Nanobody design against a Nocardia DUF2277 protein

A glutamate at the head of a helix, just past a proline-rich loop, marked the binding site on this DUF2277 domain-containing protein from Nocardia. Nothing was tested in an assay; all structures and effects on binding were predicted by a model.

Target sequence (possibly one domain of the protein): MSSNITLLRGLEPAPTEQEIYAAALQYVRTVGGVSGLSSTTKAAVDKAVNAIAAATTQLLADLPDVRVAPATTEPPPPRDRAVAEAE

Starting nanobody: QVQLVESGGGLVQAGGSLRLSCAASGFTSSIFRSGWYRQAPGKEREFVAAIYTDDGSTYYADSVKGRFTISRDNAKNTVYLQMNSLKPEDTAVYYCAVLALVDVEYGKLEWYWGQGTQVTVSS

Modelled complex:
């Protein structure tokens, strides 16, 4: 089961702050193994996500511009019913 | 269940016009951007046009600027591509695509693609 973080470099138009934040959150939740958020855990997660999102924004600004169709390396996912031959 | 359904493709003479539609259904979370891509036989899928959901800003590949217009009807959750002054080199399968936040708690972004609609421009 794939849980890949979505490639943002090369998107046309450029990735938004919300898209970058989402990618950072996915990274932090995955690496941190955080399944539920207490007030303490949420504070740590929020701090980490904000720092990583800021770093990611700077990374994408510093990298050379490319035009890549990021989804072209994966075929459109079939619906579950398109794969089901169970009957 | 999330679905994208394209329509409006067909056969048209050079200089003609077509309007593609992409109806999105099953999205209960945010669509961050919608766009159109195309793929001619033997070529890689290429970007055509995109629209940001938040501010409606539009972007176009150089090869279609001035001829194609992307727009969005938020009430119908539908994206359109108006294609004018069509050329034989516009012949391709046109795909609608959206980038959506599908799991808010985990920050999961996913691309969704339609099945494609054929556009054929005869000389």
């Amino acid at each position: 089961m794939s849980s890949n973080i979505t490639l943002l470099r090369g998107l046309e138009p450029a990735p938004t702050e919300q898209e970058i934040y989402a990618a950072a959150l996915q990274y932090v939740r995955t690496v941190g193994g955080v399944s539920g958020l207490s007030s303490t855990t949420k504070a740590a997660v929020d701090k980490a996500v904000n720092a990583i999102a800021a770093a990611t924004t700077q990374l994408l600004a510093d990298l050379p511009d490319v035009r890549v169709a990021p989804a072209t390396t994966e075929p459109p996912p079939p619906r579950d019913r398109a794969v089901a031959e169970a009957e | 269940q999330v679905q994208l359904v394209e329509s409006g493709g067909g056969l048209v003479q050079a200089g003609g016009s077509l309007r593609l539609s992409c109806a999105a259904s099953g999205f209960t979370s945010s669509i961050f951007r919608s766009g159109w891509y195309r793929q001619a036989p033997g070529k890689e899928r290429e970007f055509v046009a995109a629209i940001y959901t938040d501010d409606g800003s539009t972007y176009y590949a150089d090869s279609v600027k001035g001829r194609f217009t992307i727009s969005r009807d938020n009430a119908k959750n539908t994206v359109y591509l108006q294609m004018n002054s069509l050329k034989p080199e516009d012949t391709a399968v046109y795909y609608c695509a959206v980038l959506a936040l599908v799991d808010v708690e985990y920050g999961k972004l996913e691309w969704y693609w339609g099945q494609g609609t054929q556009v054929t421009v005869s000389s």

Numbering is sequential along each chain and follows no antibody scheme. The glutamate, target Glu19, formed a salt bridge with nanobody Arg33. Broadly, CDR1 and CDR2 met the target's loop around Pro13 and the start of the helix, while CDR3 ran along the helix to Arg29. Each mutant was made from and compared with the template, meaning the best design up to that point. All mutations were in the nanobody.

1. Val104Pro changed a CDR3 residue that only grazed target Leu25. The mutant ranked better and became the template. The proline was just as peripheral, while nanobody Lys108 gained contact with target Gln26 and nanobody Arg33 lost contact with target Leu11. Proline restricts the backbone, so it may have helped by steadying the loop.

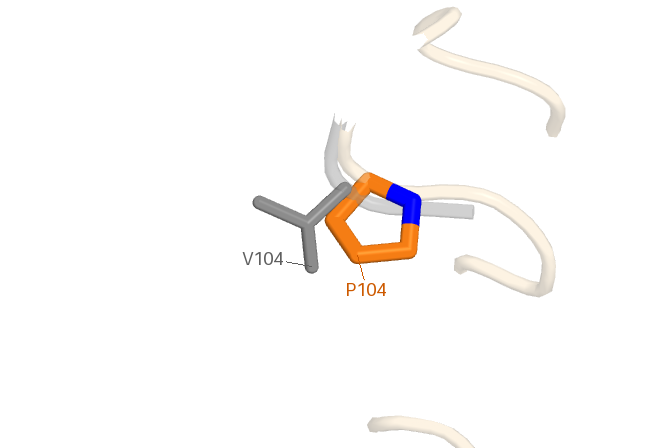
Val104Pro, with no target residue near enough to draw; close-ups show the old side chain in gray, the new one in orange and target residues in blue. These views use one predicted model apiece and draw its polar contacts as dashes; only those that persist from model to model count as bonds in the text.

2. Tyr106Trp enlarged a CDR3 aromatic that lay against target Arg29, hydrogen-bonded to the backbone of Val34 and made a backbone-to-backbone bond with Gln26. The ranking hardly moved, and tyrosine was kept. Tryptophan preserved the Gln26 and Arg29 contacts and traded the Val34 hydrogen bond for packing, apparently an even exchange.

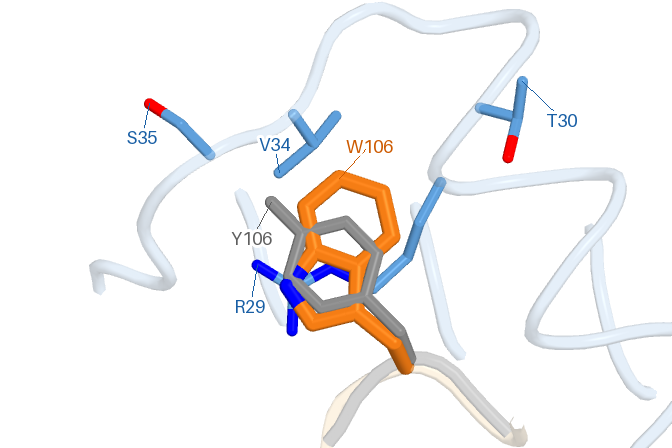
Tyr106Trp with target Arg29, Thr30, Val34 and Ser35.

3. Tyr106Phe removed the hydroxyl from the same tyrosine, the group able to bond to target Val34. This mutant ranked about level with the template and was not adopted. The Val34 bond disappeared while the Gln26 and Arg29 contacts remained, suggesting that the hydroxyl added little and that any of these rings would serve.

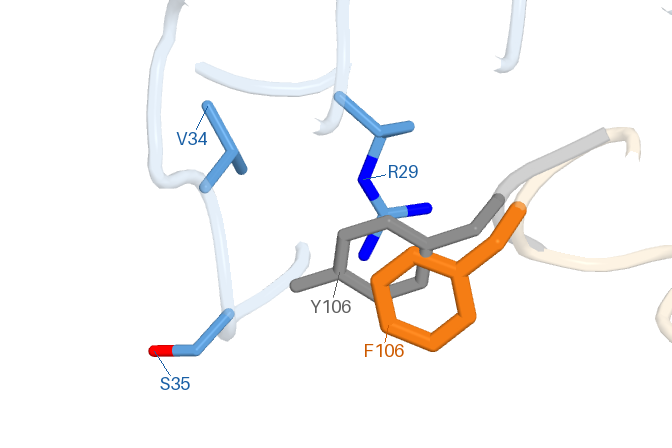
Tyr106Phe with target Arg29, Val34 and Ser35.

4. Trp111Ile replaced a CDR3 ring that rested against target Leu11 and Pro70. The mutation was expected to reduce affinity and was dropped. The mutant could not be placed reliably, leaving its contacts unknown. Isoleucine is also hydrophobic, but was probably too small to span two residues from distant parts of the target chain.

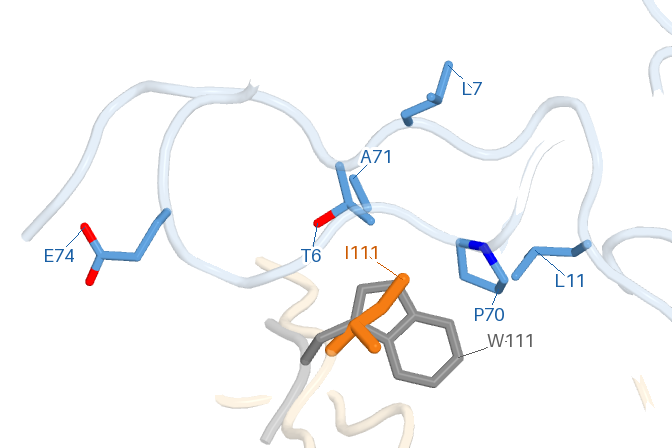
Trp111Ile with target residues including Leu11, Pro70 and Ala71.

5. Leu99Asn put a polar amide in CDR3 where leucine had lain against target Glu19. It ranked far worse, and no dependable binding mode emerged. Although glutamate is charged, its stem is hydrocarbon. Leucine plausibly covered that stem and sheltered the salt bridge in a way the shorter asparagine could not.

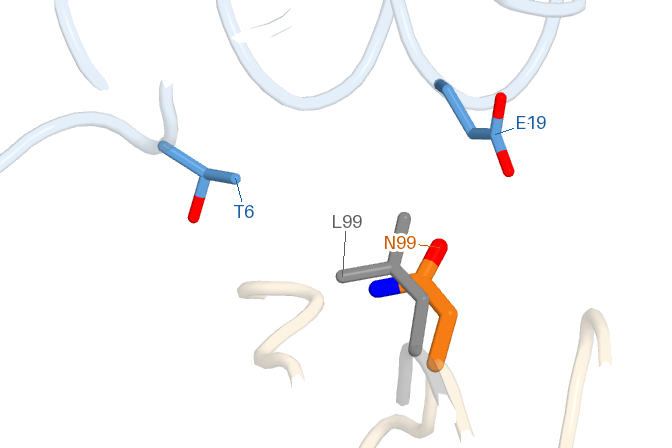
Leu99Asn overlaid on the template's pose, with target Thr6 and Glu19.

6. Leu109His altered a CDR3 residue whose side chain sat against target Glu19 and Ala22 and whose backbone bonded to Thr6. A large loss of affinity was predicted, so leucine stayed. The model found no convincing complex. A flat, polar ring was probably a poor match for the small nonpolar patch around Ala22.

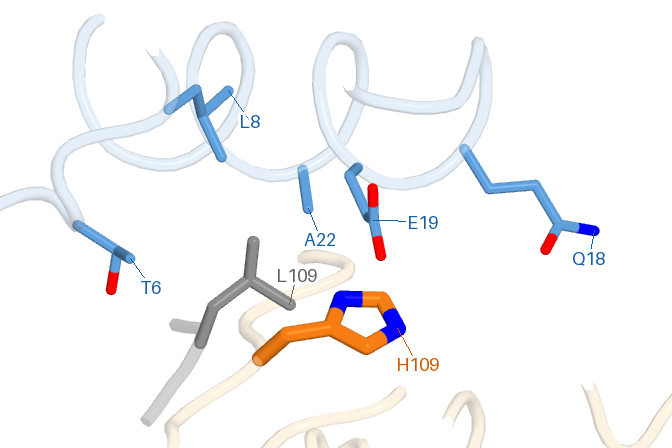
Leu109His overlaid on the template's pose, with target Thr6, Leu8, Gln18, Glu19 and Ala22.

7. Leu109Tyr placed a larger ring at that same position against target Glu19 and Ala22. It too ranked far worse, with no trustworthy placement. Together, the two mutants suggested a snug site suited to a branched aliphatic side chain, though shape and polarity could not be separated as causes.

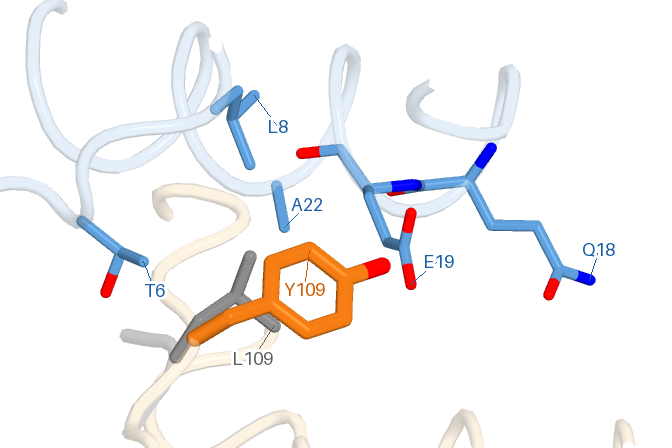
Leu109Tyr overlaid on the template's pose, with target Thr6, Leu8, Gln18, Glu19 and Ala22.

8. Tyr52Ile shrank a CDR2 residue that contacted target Pro13 and Thr16 and hydrogen-bonded to the backbone of Ala14. The mutation was expected to enhance affinity greatly and was carried forward. Isoleucine kept both packing contacts without the hydrogen bond. Nanobody Phe32 gained target Ala22 and Arg33 regained Leu11, while Phe47 lost Pro13. Nanobody Tyr106 exchanged its Gln26 and Arg29 contacts for Ser35. A compact side chain may have let the target loop settle more comfortably against the nanobody.

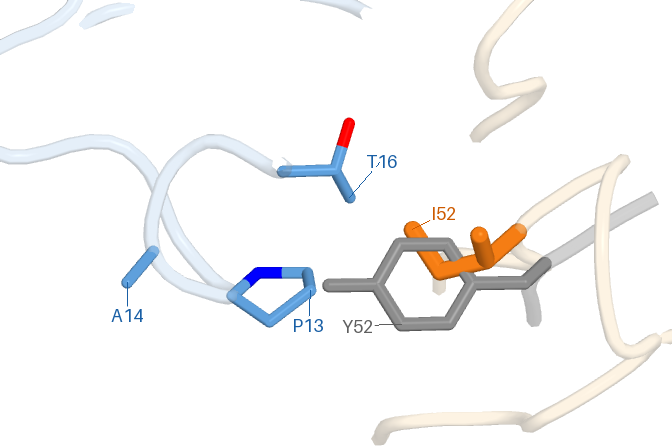
Tyr52Ile with target Pro13, Ala14 and Thr16.

9. Ala50Leu added bulk at a CDR2 position that lightly brushed target Glu12 and Pro13. The mutant ranked far worse and was discarded. Leucine made no firmer contact, and the nanobody moved on the target. Its Leu101 reached target Ala22, but Phe47 lost Glu12, Ile52 lost Thr16 and Trp111 lost Leu11. The larger side chain probably displaced the loop that these neighbours held.

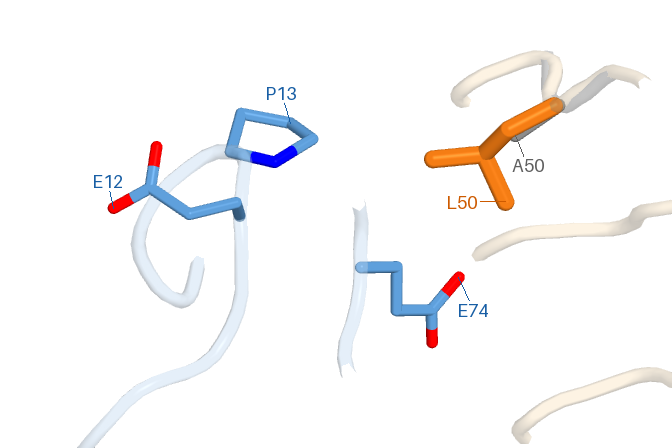
Ala50Leu with target Glu12, Pro13 and Glu74, the template overlaid on the mutant's pose.

10. Arg33Tyr replaced the CDR1 arginine that paired with target Glu19, lay against Leu11 and Pro13, and hydrogen-bonded to the backbone of Pro13 and Ala14. Predicted affinity fell sharply, and arginine was retained. No reliable complex was obtained. Tyrosine has neither the positive charge nor the array of hydrogen-bond donors that had seemingly let arginine hold loop and helix at once.

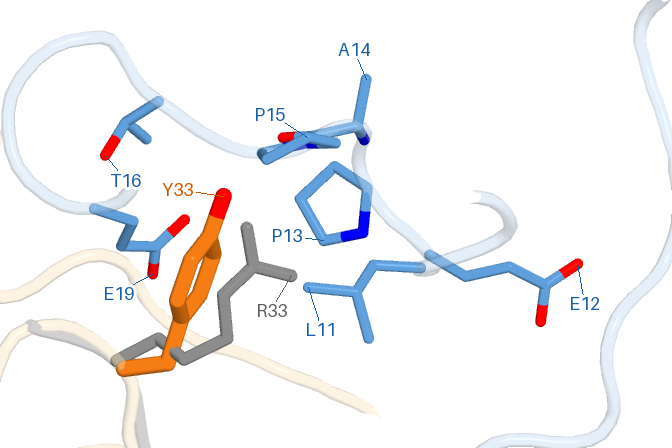
Arg33Tyr overlaid on the template's pose, with the target loop from Leu11 to Thr16 and Glu19.

11. Glu105Leu removed a charge from a CDR3 residue that bonded to target Arg29 through its own backbone. The ranking was essentially unchanged, and the template stood. That bond survived a shift in the nanobody's position, while its Lys108 and Trp113 picked up target Gln26 and Thr72, respectively. A main-chain contact needs no particular side chain, which may explain the tolerance.

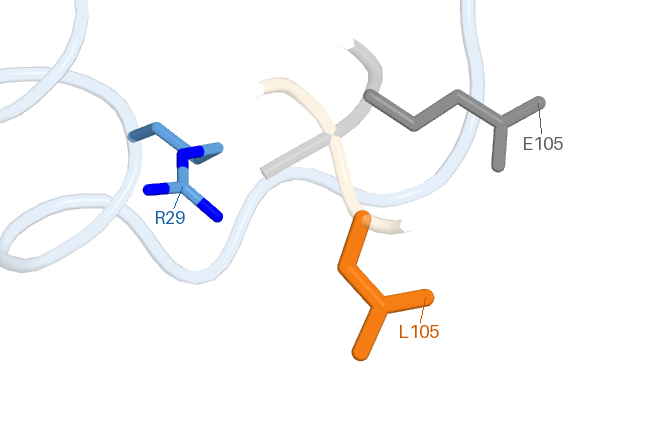
Glu105Leu with target Arg29, the template overlaid on the mutant's pose.

12. Asp54Arg reversed the charge of a CDR2 residue at the fringe of target Gln18. This mutant ranked better and took over as the template. Arginine lay properly against Gln18. Nanobody Tyr106 recovered its Gln26 and Arg29 contacts, whereas Phe32 lost target Ala22 and Leu109 lost a backbone bond to Gln26. Longer reach probably helped, and a positive charge may have suited the nearby target Glu17 and Glu19, although no salt bridge to Arg54 appeared.

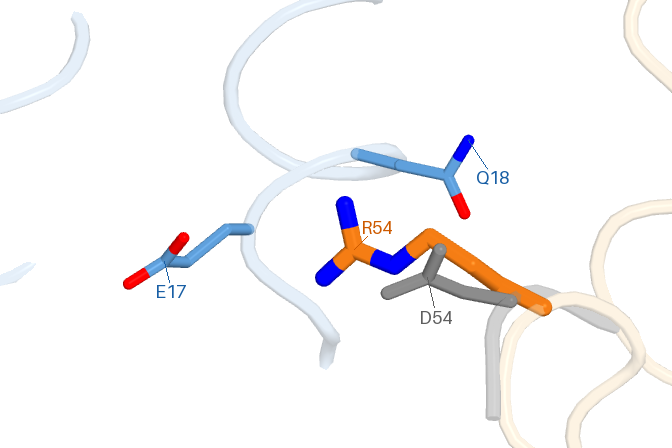
Asp54Arg with target Glu17 and Gln18.

13. Phe32Leu took an aromatic ring out of CDR1, where it had leaned on target Gln18 and Glu19. Little change in affinity was expected, and phenylalanine stayed. Leucine touched the same residues, so hydrophobic cover seemed to matter more here than aromatic character.

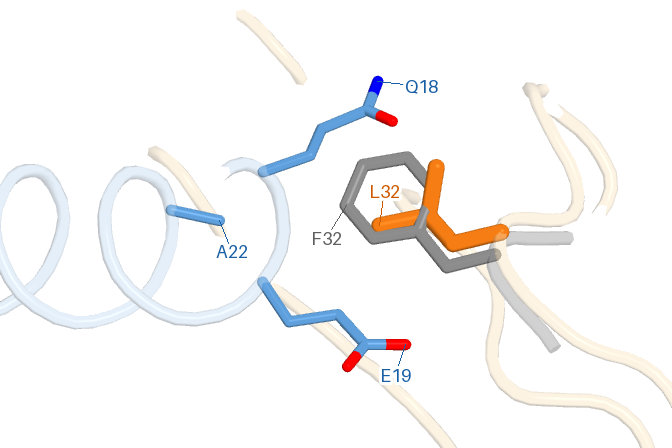
Phe32Leu with target Gln18, Glu19 and Ala22.

14. Ala50Leu was tried again, now alongside Arg54, with the alanine still only skimming target Glu12 and Pro13. Once more it ranked far worse and was rejected. Leucine did press against Pro13 this time, and nanobody Phe32 gained target Ala22. However, the nanobody shifted: Tyr37 lost target Pro70, Phe47 lost Glu12 and Tyr106 lost its bond with Gln26. Crowding was again the likely cause.

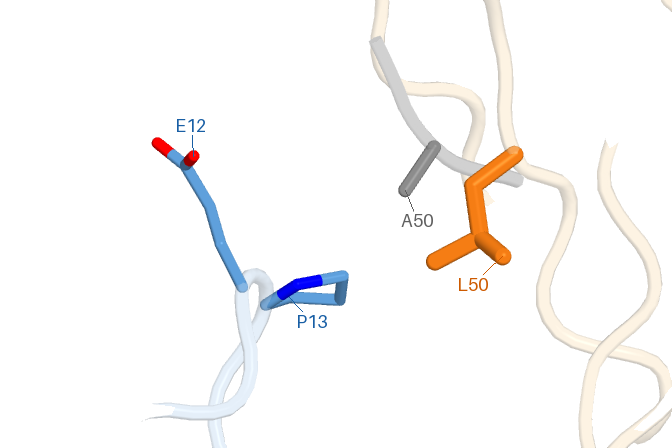
Ala50Leu with target Glu12 and Pro13.

15. Leu99Pro revisited the CDR3 leucine lying against target Glu19. The mutation was expected to reduce affinity severely and went no further. Proline scarcely reached Glu19, and nanobody Leu109 came away from target Ala22. Like asparagine, it probably lacked the nonpolar reach of leucine, and it may also have distorted the base of CDR3.

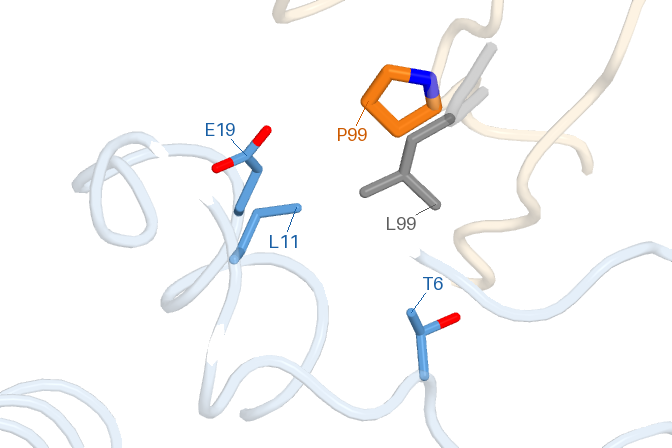
Leu99Pro with target Thr6, Leu11 and Glu19.

16. Tyr59Pro replaced a CDR2 ring that rested against target Pro13. The mutant ranked far worse, leaving the template unchanged. Proline still touched Pro13, as nanobody Phe47 now did, but Trp111 and Trp113 both lost target Pro70. The local contacts did not explain so large a drop. Proline lacks a backbone NH and may have disturbed the strand it sat in.

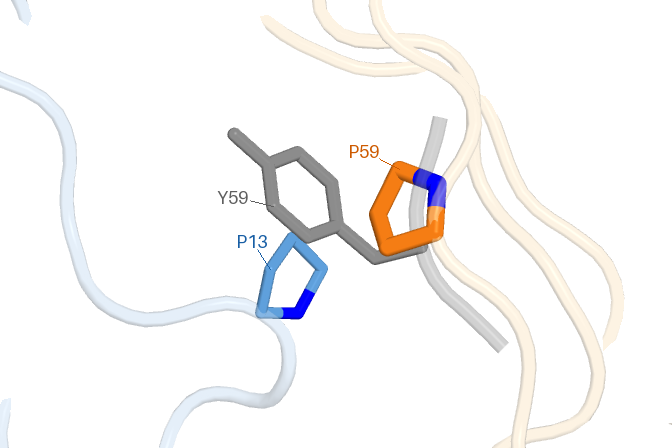
Tyr59Pro with target Pro13.

The best design overall was mutant 12, carrying Tyr52Ile, Asp54Arg and Val104Pro. It ranked far better than the starting nanobody, and its predicted interface was of moderate confidence.

Final nanobody: QVQLVESGGGLVQAGGSLRLSCAASGFTSSIFRSGWYRQAPGKEREFVAAIITRDGSTYYADSVKGRFTISRDNAKNTVYLQMNSLKPEDTAVYYCAVLALVDPEYGKLEWYWGQGTQVTVSS

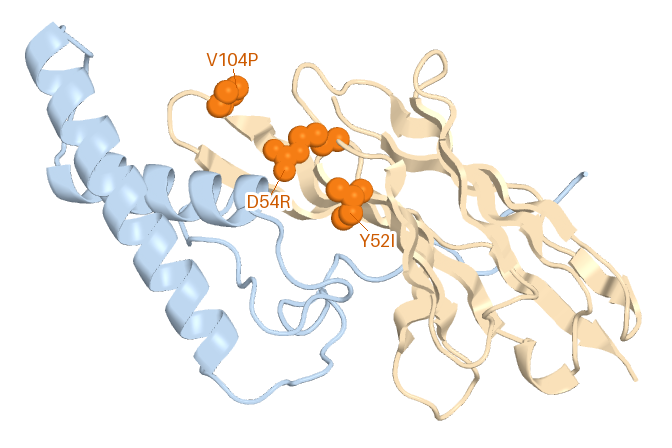
The final complex, with the target in pale blue, the nanobody in pale orange and side chains that differ from the start as orange spheres.

The predictions favored a binder centred on target Glu19 and the loop before it. Nanobody Arg33 supplied the positive charge and the hydrogen bonds to the loop backbone. Leu99 and Leu109 provided aliphatic cover on the helix at Glu19 and Ala22, and the large ring of Trp111 spanned target Leu11 and Pro70. Near target Pro13, the model preferred a compact hydrophobe at nanobody position 52, a small residue at 50 and the original tyrosine at 59. At the edges, it favored arginine over aspartate at 54 and proline over valine at 104.

Nanobody positions 32, 105 and 106 were more forgiving, accepting leucine, leucine and other aromatics, respectively. The changes to avoid, by these predictions, were loss of Arg33, added bulk at 50, a shorter side chain at 99 or 111, a polar ring at 109 and proline at 59.